# Mutating a nanobody against an EVE domain protein

The target is an EVE domain-containing protein from Natranaerobius thermophilus.

Target sequence: MYYIFIVNDYMLGDQVIPGKEIVDKLLNNNIWLFHSGTPNLKKIKPKDEAIIYIAGKGNRFFYANIIVEDQIKEYSLNMDIDDKFLDMFYLSCPIQVINIWSKPVYIHDIKEKLNFITDKKNYGLFFRQSTKIINKEDYHKIIEQGNNQN

Starting nanobody, numbered sequentially rather than by an antibody scheme: QVQLVESGGGSVQAGGSLRLSCAASGTTSDLLMFGWFRQAPGKEREGVAALIKPRKSAYYADSVKGRFTVSLDNAKNTVYLQMNSLKPEDTALYYCAAASKPSPDFLSPSSYDYWGQGTQVTVSA

A model of the two together, with the target as the first chain:
Amino acid sequence: MYYIFIVNDYMLGDQVIPGKEIVDKLLNNNIWLFHSGTPNLKKIKPKDEAIIYIAGKGNRFFYANIIVEDQIKEYSLNMDIDDKFLDMFYLSCPIQVINIWSKPVYIHDIKEKLNFITDKKNYGLFFRQSTKIINKEDYHKIIEQGNNQN
Amino acid sequence: QVQLVESGGGSVQAGGSLRLSCAASGTTSDLLMFGWFRQAPGKEREGVAALIKPRKSAYYADSVKGRFTVSLDNAKNTVYLQMNSLKPEDTALYYCAAASKPSPDFLSPSSYDYWGQGTQVTVSA
């Protein structure tokens, strides 16, 4: 299975954890985190692949790709992230980080090529979930663009 | 189904201590968040403390910080509220609550699925 894992800024009362900061910490620790309401939670399996998309104003790009290494399970870990975030995102799986693109693939530069984006003007509608299943063709288009730019 | 039974309430003089217990039974393996609430006469039910099981993170209302401690004994499926330095304003009916999912609104009654019957705490001057 091929996925997009979508991360936005996380709101903690009056404070915000930037989505890119979250992603960088997860990738640095070779782990991905989920909460109980994450879509496709029961479908994500070892050897599945995901592209990381950082949503929100000032971002909106594909940043990295990973392989899921083991099943999702409850995990108690300490990371340099607020305890309330870790309490909510208490499900985890180990990942293998394949690419991190220093020149990320901005959605505007690739959206016309992607089949899962059926409304190019309102592309944001396709990134409102935290996980999204995509086909192999769209997955590889994004990977190829990211690798060509780096 | 989950059942919650509180115990340990009673009467105590100001400055005293009480330890409340909340025994959980039934399908308790799915419970991930526990809360203590209280309701004084003429007041709304208010959150006192919460514990989120995976990391055993504890959170408290400002009015009880430093005086109350929430804890969990996983083996007994029992949540405790240790109440020290009790004040007359702590007088209330105390409820245990539980939920199958953690919530950032952990001191809100709406975040909880299961409730106990309550145990009375009375603090005299």

Every structure here, and every verdict on binding, is computed rather than measured.

1. Does P54->Y damage binding to the target? It does: predicted binding falls far below that of the starting design, our template. The binder's P54, in CDR2, rests against target Y90, and with tyrosine there the complex cannot be modelled reliably. Proline is compact and restrains the backbone, so the mutation may disturb both the fit and the shape of the loop.

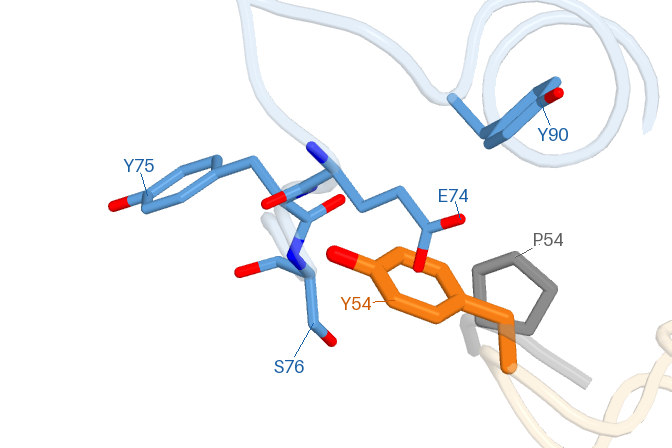
P54->Y, with the old side chain in gray, the new one in orange, and target E74, Y75, S76 and Y90 in blue. Here and below, any dashes link polar atoms that lie close in one sampled model; the description keeps to bonds found in a majority of the models.

2. Would R55->Y bind better or worse than the template? Far worse, by prediction. In CDR2, R55 forms salt bridges with target D83 and D87, hydrogen bonds to N78 and the L77 backbone, and lies against S76 and L86. The candidate finds no convincing placement, probably because neutral tyrosine cannot replace a long, positive side chain beside those acids.

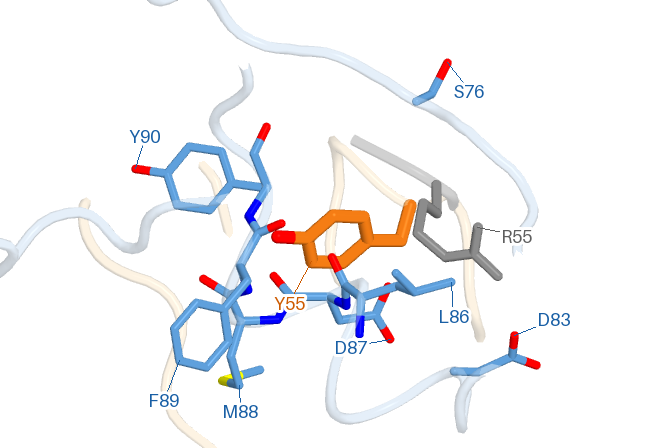
R55->Y, overlaid on the template's pose, with target S76, D83, L86 and D87.

3. Up, down or flat: where does Y59->F + P104->Y take binding? Sharply down in the prediction, with no dependable pose. Y59 in CDR2 touches target K84 and hydrogen bonds to D87, and phenylalanine lacks the hydroxyl for such a bond. In CDR3, a large ring replaces the proline that meets target M88. Either change could be responsible.

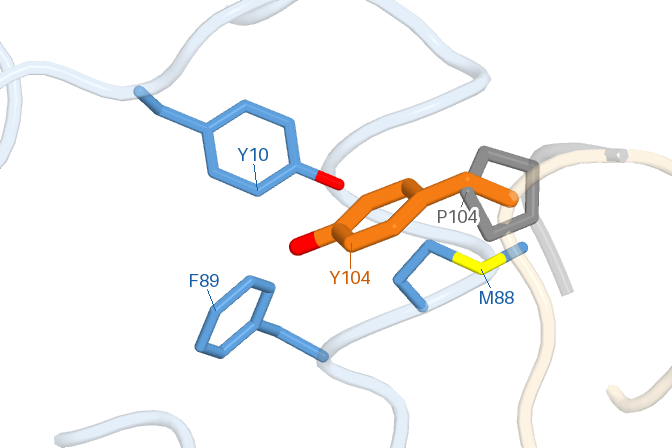
P104->Y, overlaid on the template's pose, with target Y10, M88 and F89.

4. Does I52->L + S57->Q + P102->F + F106->L hurt binding? Yes, modelled binding suffers badly. In the template, CDR2's I52 touches target D87 and S57 hydrogen bonds to it. In CDR3, P102 sits against target M88 and Y90, and F106 against target K84. All these side chains change shape together and the docking becomes uncertain, so no single mutation can be blamed.

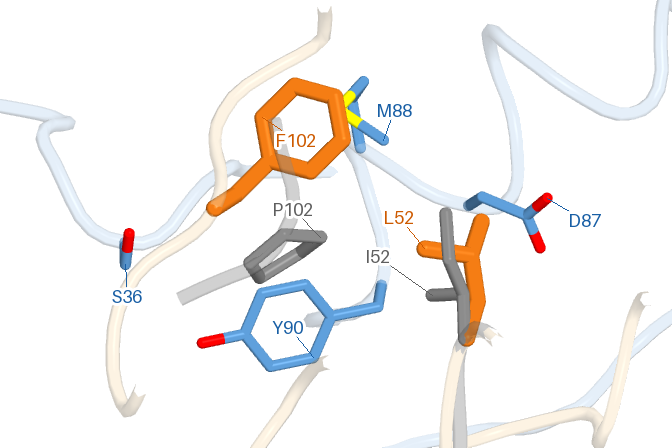
P102->F and I52->L, overlaid on the template's pose, with target S36, D87, M88 and Y90.

5. Is S57->T + S108->D better or worse than the template? Neither: predicted binding is about the same. Threonine keeps a hydroxyl and the hydrogen bond to target D87, and its slightly larger side chain now presses against D83 and D87. Binder position 108, in CDR3, makes no lasting contact either way. The added packing brings no evident gain, and neither mutation is kept.

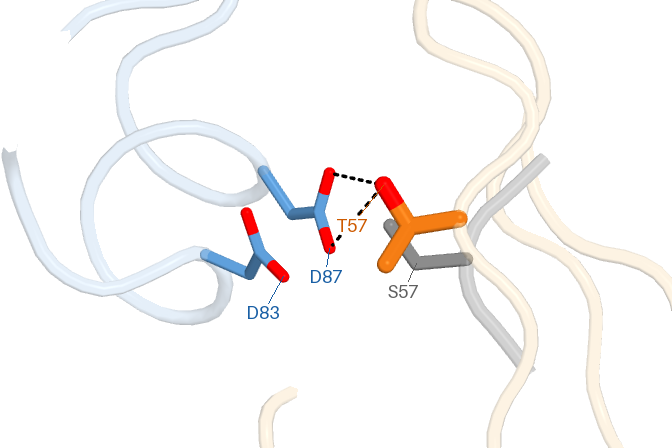
S57->T beside target D83 and D87.

6. Does L32->H + F34->V send binding up, down or nowhere? Up, in the prediction, and this candidate becomes the template. In CDR1, L32 touches only target Y90. Histidine preserves that contact while also resting against target E74 and hydrogen bonding to it, a good role for a polar ring between an aromatic residue and an acid. That is the likely source of the gain, although the binder's F34->V, with no stable target contact before or after, could help indirectly.

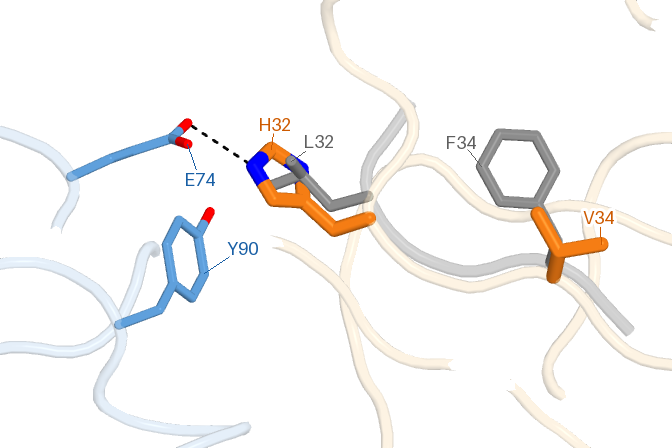
L32->H and F34->V with target E74 and Y90.

7. Is K101->H + P104->L harmful to binding? It is: computed binding drops steeply. In the template's CDR3, K101 only grazes target S36, while P104 leans on target M88. The candidate has no trustworthy pose, so its contacts cannot explain the loss. Removing a charge and a proline together may change how the loop sits.

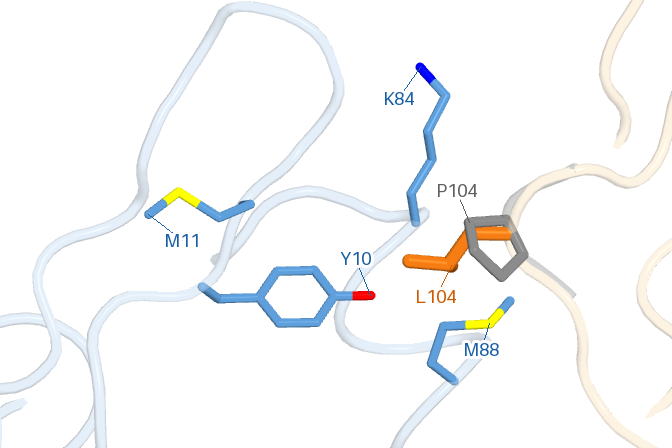
P104->L, overlaid on the template's pose, with target Y10, M11, K84 and M88.

8. Would K56->G + K101->H + S103->N + S111->K bind better or worse? Better, by prediction, and all four mutations enter the template. Where lysine only brushes target S36, H101 sits against it and forms a hydrogen bond, as a histidine ring readily can with a serine. Binder N103 skims target M88 just as S103 does, and binder positions 56 in CDR2 and 111 in CDR3 still have no persistent contact. H101 is the visible change at the interface, but its effect cannot be separated from the others.

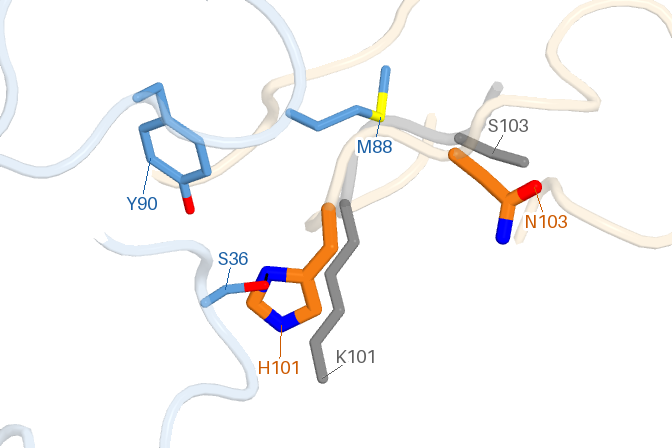
K101->H and S103->N with target S36, M88 and Y90.

9. Up, down or flat for H32->F + S100->D + P104->S + F106->E? Far down in modelled binding, with no reliable placement. Phenylalanine cannot make H32's hydrogen bond to target E74. In CDR3, polar side chains replace the nonpolar ones lying on target M88 and K84, and position 100, which has no regular partner, gains a charge. Adding acids near an already acidic site may compound the damage.

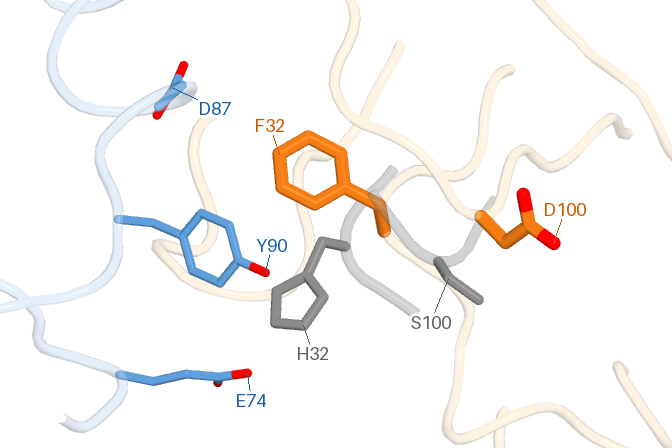
H32->F and S100->D with target E74, D87 and Y90.

10. Does R55->K + Y59->D + N103->Y + P104->A weaken binding? Yes, severely, according to the prediction, and the pose is unresolved. Lysine keeps R55's charge but lacks the broad, forked tip that engages target D83 and D87. Aspartate at binder position 59 may repel target D87, where tyrosine offers a hydrogen bond. The CDR3 mutations also reshape the surface facing target M88, leaving several plausible causes.

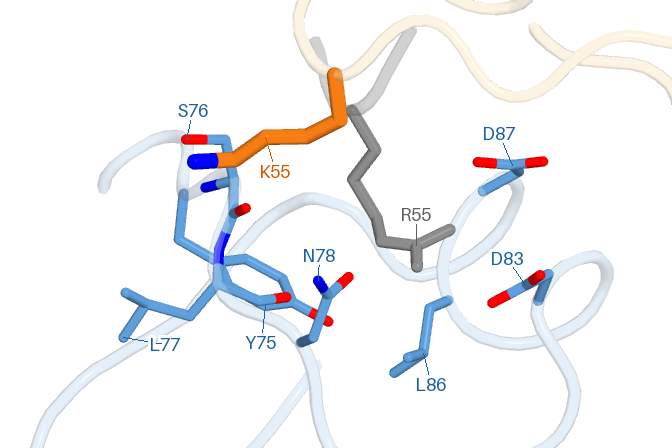
R55->K, overlaid on the template's pose, with target N78, D83, L86 and D87.

11. Does S57->N + Y59->D + P104->W + F106->S fare better or worse than the template? Much worse in predicted binding. The CDR2 mutations remove the hydroxyls that bond to target D87. Binder positions 59 and 106 lose the rings that lie against target K84, and a very bulky tryptophan replaces the proline beside target M88. No credible complex emerges, perhaps because so much of the grip on this helical stretch changes at once.

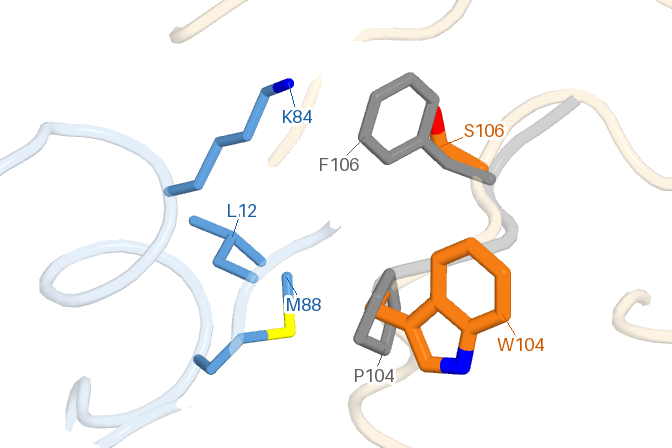
P104->W and F106->S, overlaid on the template's pose, with target L12, K84 and M88.

12. Is binding up, down or flat with R55->W + S57->N + Y59->R + P102->F? Down by a wide margin, as computed, with no settled pose. Tryptophan cannot form R55's salt bridges to target D83 and D87, and a new arginine at binder position 59 does not rescue the combination. Where the charge sits may matter, though the changes to S57, facing target D87, and P102, facing target M88 and Y90, cloud that reading.

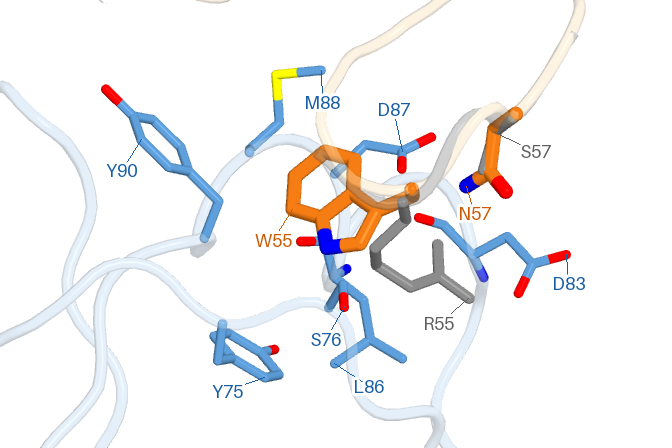
R55->W and S57->N, overlaid on the template's pose, with target S76, D83, L86 and D87.

13. Does binding suffer with P54->G + R55->K + S100->N + P102->Y? It does, heavily, in the prediction. The binder prolines that meet target Y90 give way to flexible glycine and bulky tyrosine, lysine again replaces the arginine at the target's acids, and position 100 changes outside the regular contacts. Looser loops and poorer charge pairing are reasonable guesses, but the docking is too uncertain to tell.

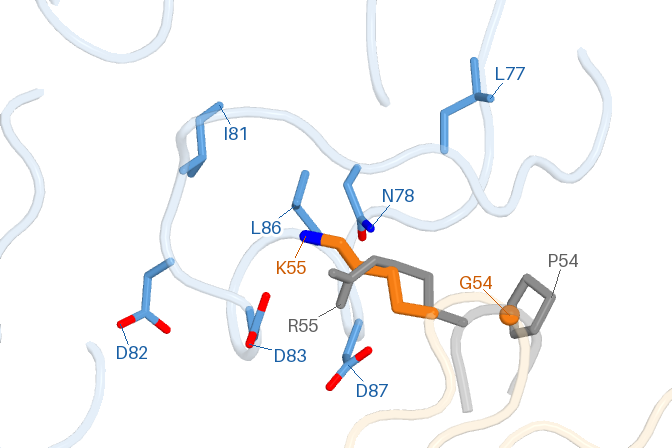
R55->K and P54->G, overlaid on the template's pose, with target L77, N78, D83 and D87.

14. Would P54->A + S100->D + P102->F + P104->I bind better or worse? Far worse, by prediction, and without a well-defined pose. The candidate gives up three prolines: P54 against target S76 and Y90, P102 against target M88 and Y90, and P104 against target M88. Their replacements are all nonpolar, which suggests that greasiness alone is not enough, although the new acid at binder position 100 could also contribute.

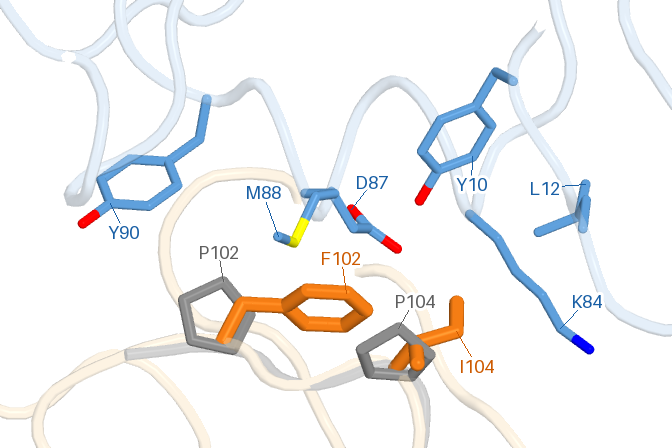
P102->F and P104->I with target Y10, L12, M88 and Y90.

15. Up, down or flat: what does P54->I + N103->S do? Predicted binding goes a long way down, though here the contacts can be read. I54 keeps target Y90 and reaches E74 and Y75, while both it and binder R55 lose touch with target S76. S103 grazes target M88 much as asparagine does. These shifts do not clearly explain so large a drop, and the loss of proline's backbone restraint may matter more.

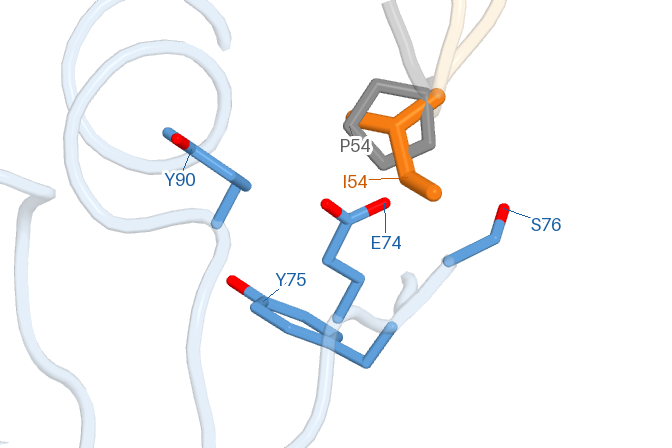
P54->I with target E74, Y75, S76 and Y90.

16. Does I52->L + P54->D + S57->A + Y59->W impair binding? Yes, computed binding is much weaker and the placement is doubtful. Alanine and tryptophan remove the hydroxyls that bond to target D87, leucine alters the packing against it, and an acid replaces the proline on target S76 and Y90. Together, these mutations probably leave CDR2 poorly matched to a negatively charged surface.

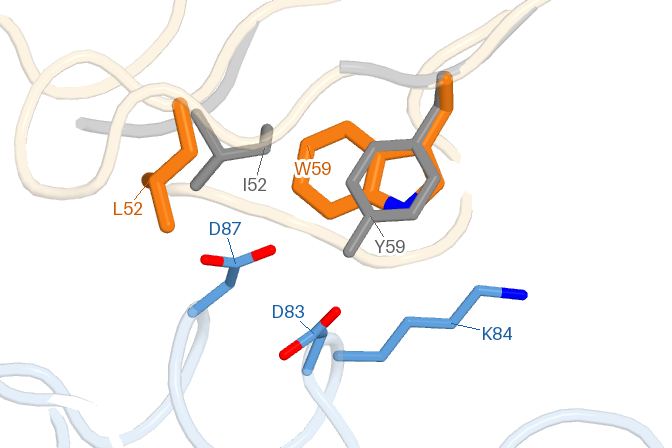
Y59->W and I52->L, overlaid on the template's pose, with target D83, K84 and D87.

17. Is P104->L alone better or worse than the template? Better in predicted binding, and it is carried forward. Leucine keeps the contact with target M88 and extends to Y10 and L12 on a target strand, plausibly covering a hydrophobic patch beyond proline's reach. Binder R55 shifts away from target S76 and N78 but retains its salt bridges. Candidate 7 also has H101 and L104, yet fares very poorly. It lacks only K56->G, S103->N and S111->K, so one or more of those apparently lets this pairing work.

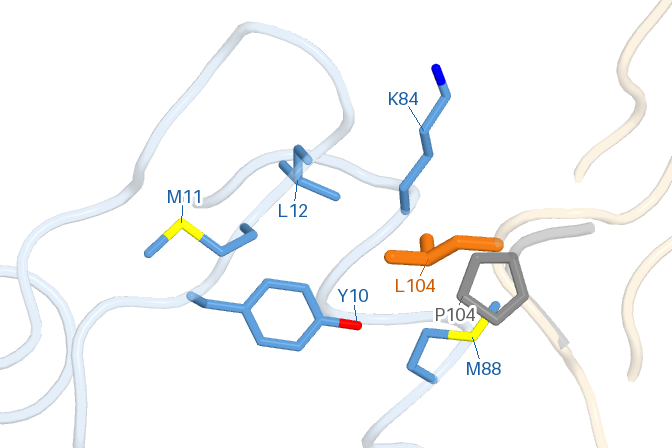
P104->L with target Y10, M11, L12, K84 and M88.

18. Does H32->N + I52->R + R55->W + Y59->R move binding up, down or not at all? Steeply down in the prediction, with no reliable complex. The binder loses its histidine ring at target E74 and Y90, its R55 salt bridges to target D83 and D87, and its tyrosine at target K84 and D87. Arginines at binder positions 52 and 59 might seem suited to neighbouring target D87, but they do not compensate here.

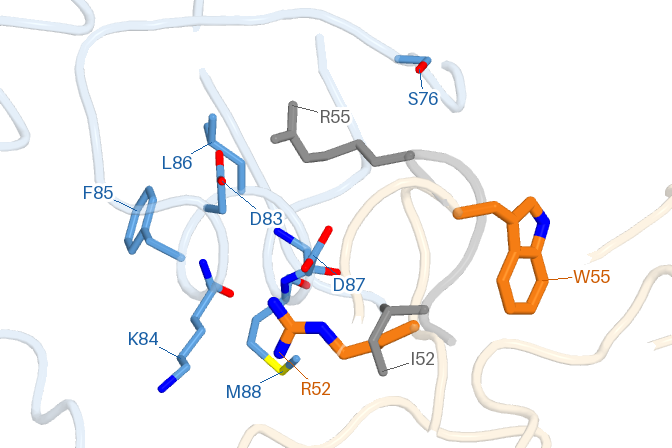
R55->W and I52->R, overlaid on the template's pose, with target D83, K84, L86 and D87.

The best design overall is candidate 17, which carries L32->H + F34->V + K56->G + K101->H + S103->N + P104->L + S111->K. It is predicted to bind far better than the starting nanobody, and its interface is modelled with confidence.

Final sequence: QVQLVESGGGSVQAGGSLRLSCAASGTTSDLHMVGWFRQAPGKEREGVAALIKPRGSAYYADSVKGRFTVSLDNAKNTVYLQMNSLKPEDTALYYCAAASHPNLDFLSPSKYDYWGQGTQVTVSA

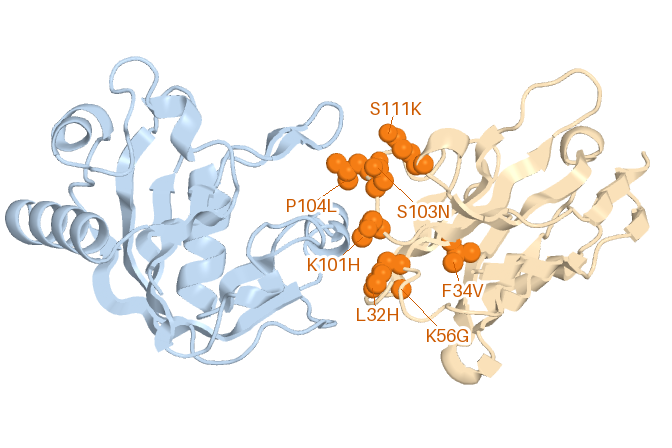
The whole final complex, with the target in pale blue, the binder in pale orange, and side chains that differ from the start as orange spheres.

What does this target want from a binder? The predictions favor a CDR2 built around the target's helical acids, D83 and D87. That means arginine at binder position 55 for the salt bridges, a small hydroxyl side chain at 57 (serine or threonine), tyrosine at 59, and I52 alongside for packing. The binder's aromatic Y59 and F106 lie against target K84, while the compact P54 and P102 meet target Y90. Several of these residues change only in combinations, so their individual importance remains uncertain.

Around that core, the predictions favor histidines at binder positions 32 and 101, hydrogen bonding to target loop residues E74 and S36, though each arrives with other mutations. The one isolated gain is leucine at 104, reaching target Y10, L12 and M88, and even that appears to depend on the rest of the binder's sequence. The predictions argue against replacing R55 or P54 and, less directly, against putting large rings at 102, removing the hydroxyls at 57 and 59, or placing acids opposite the target's own.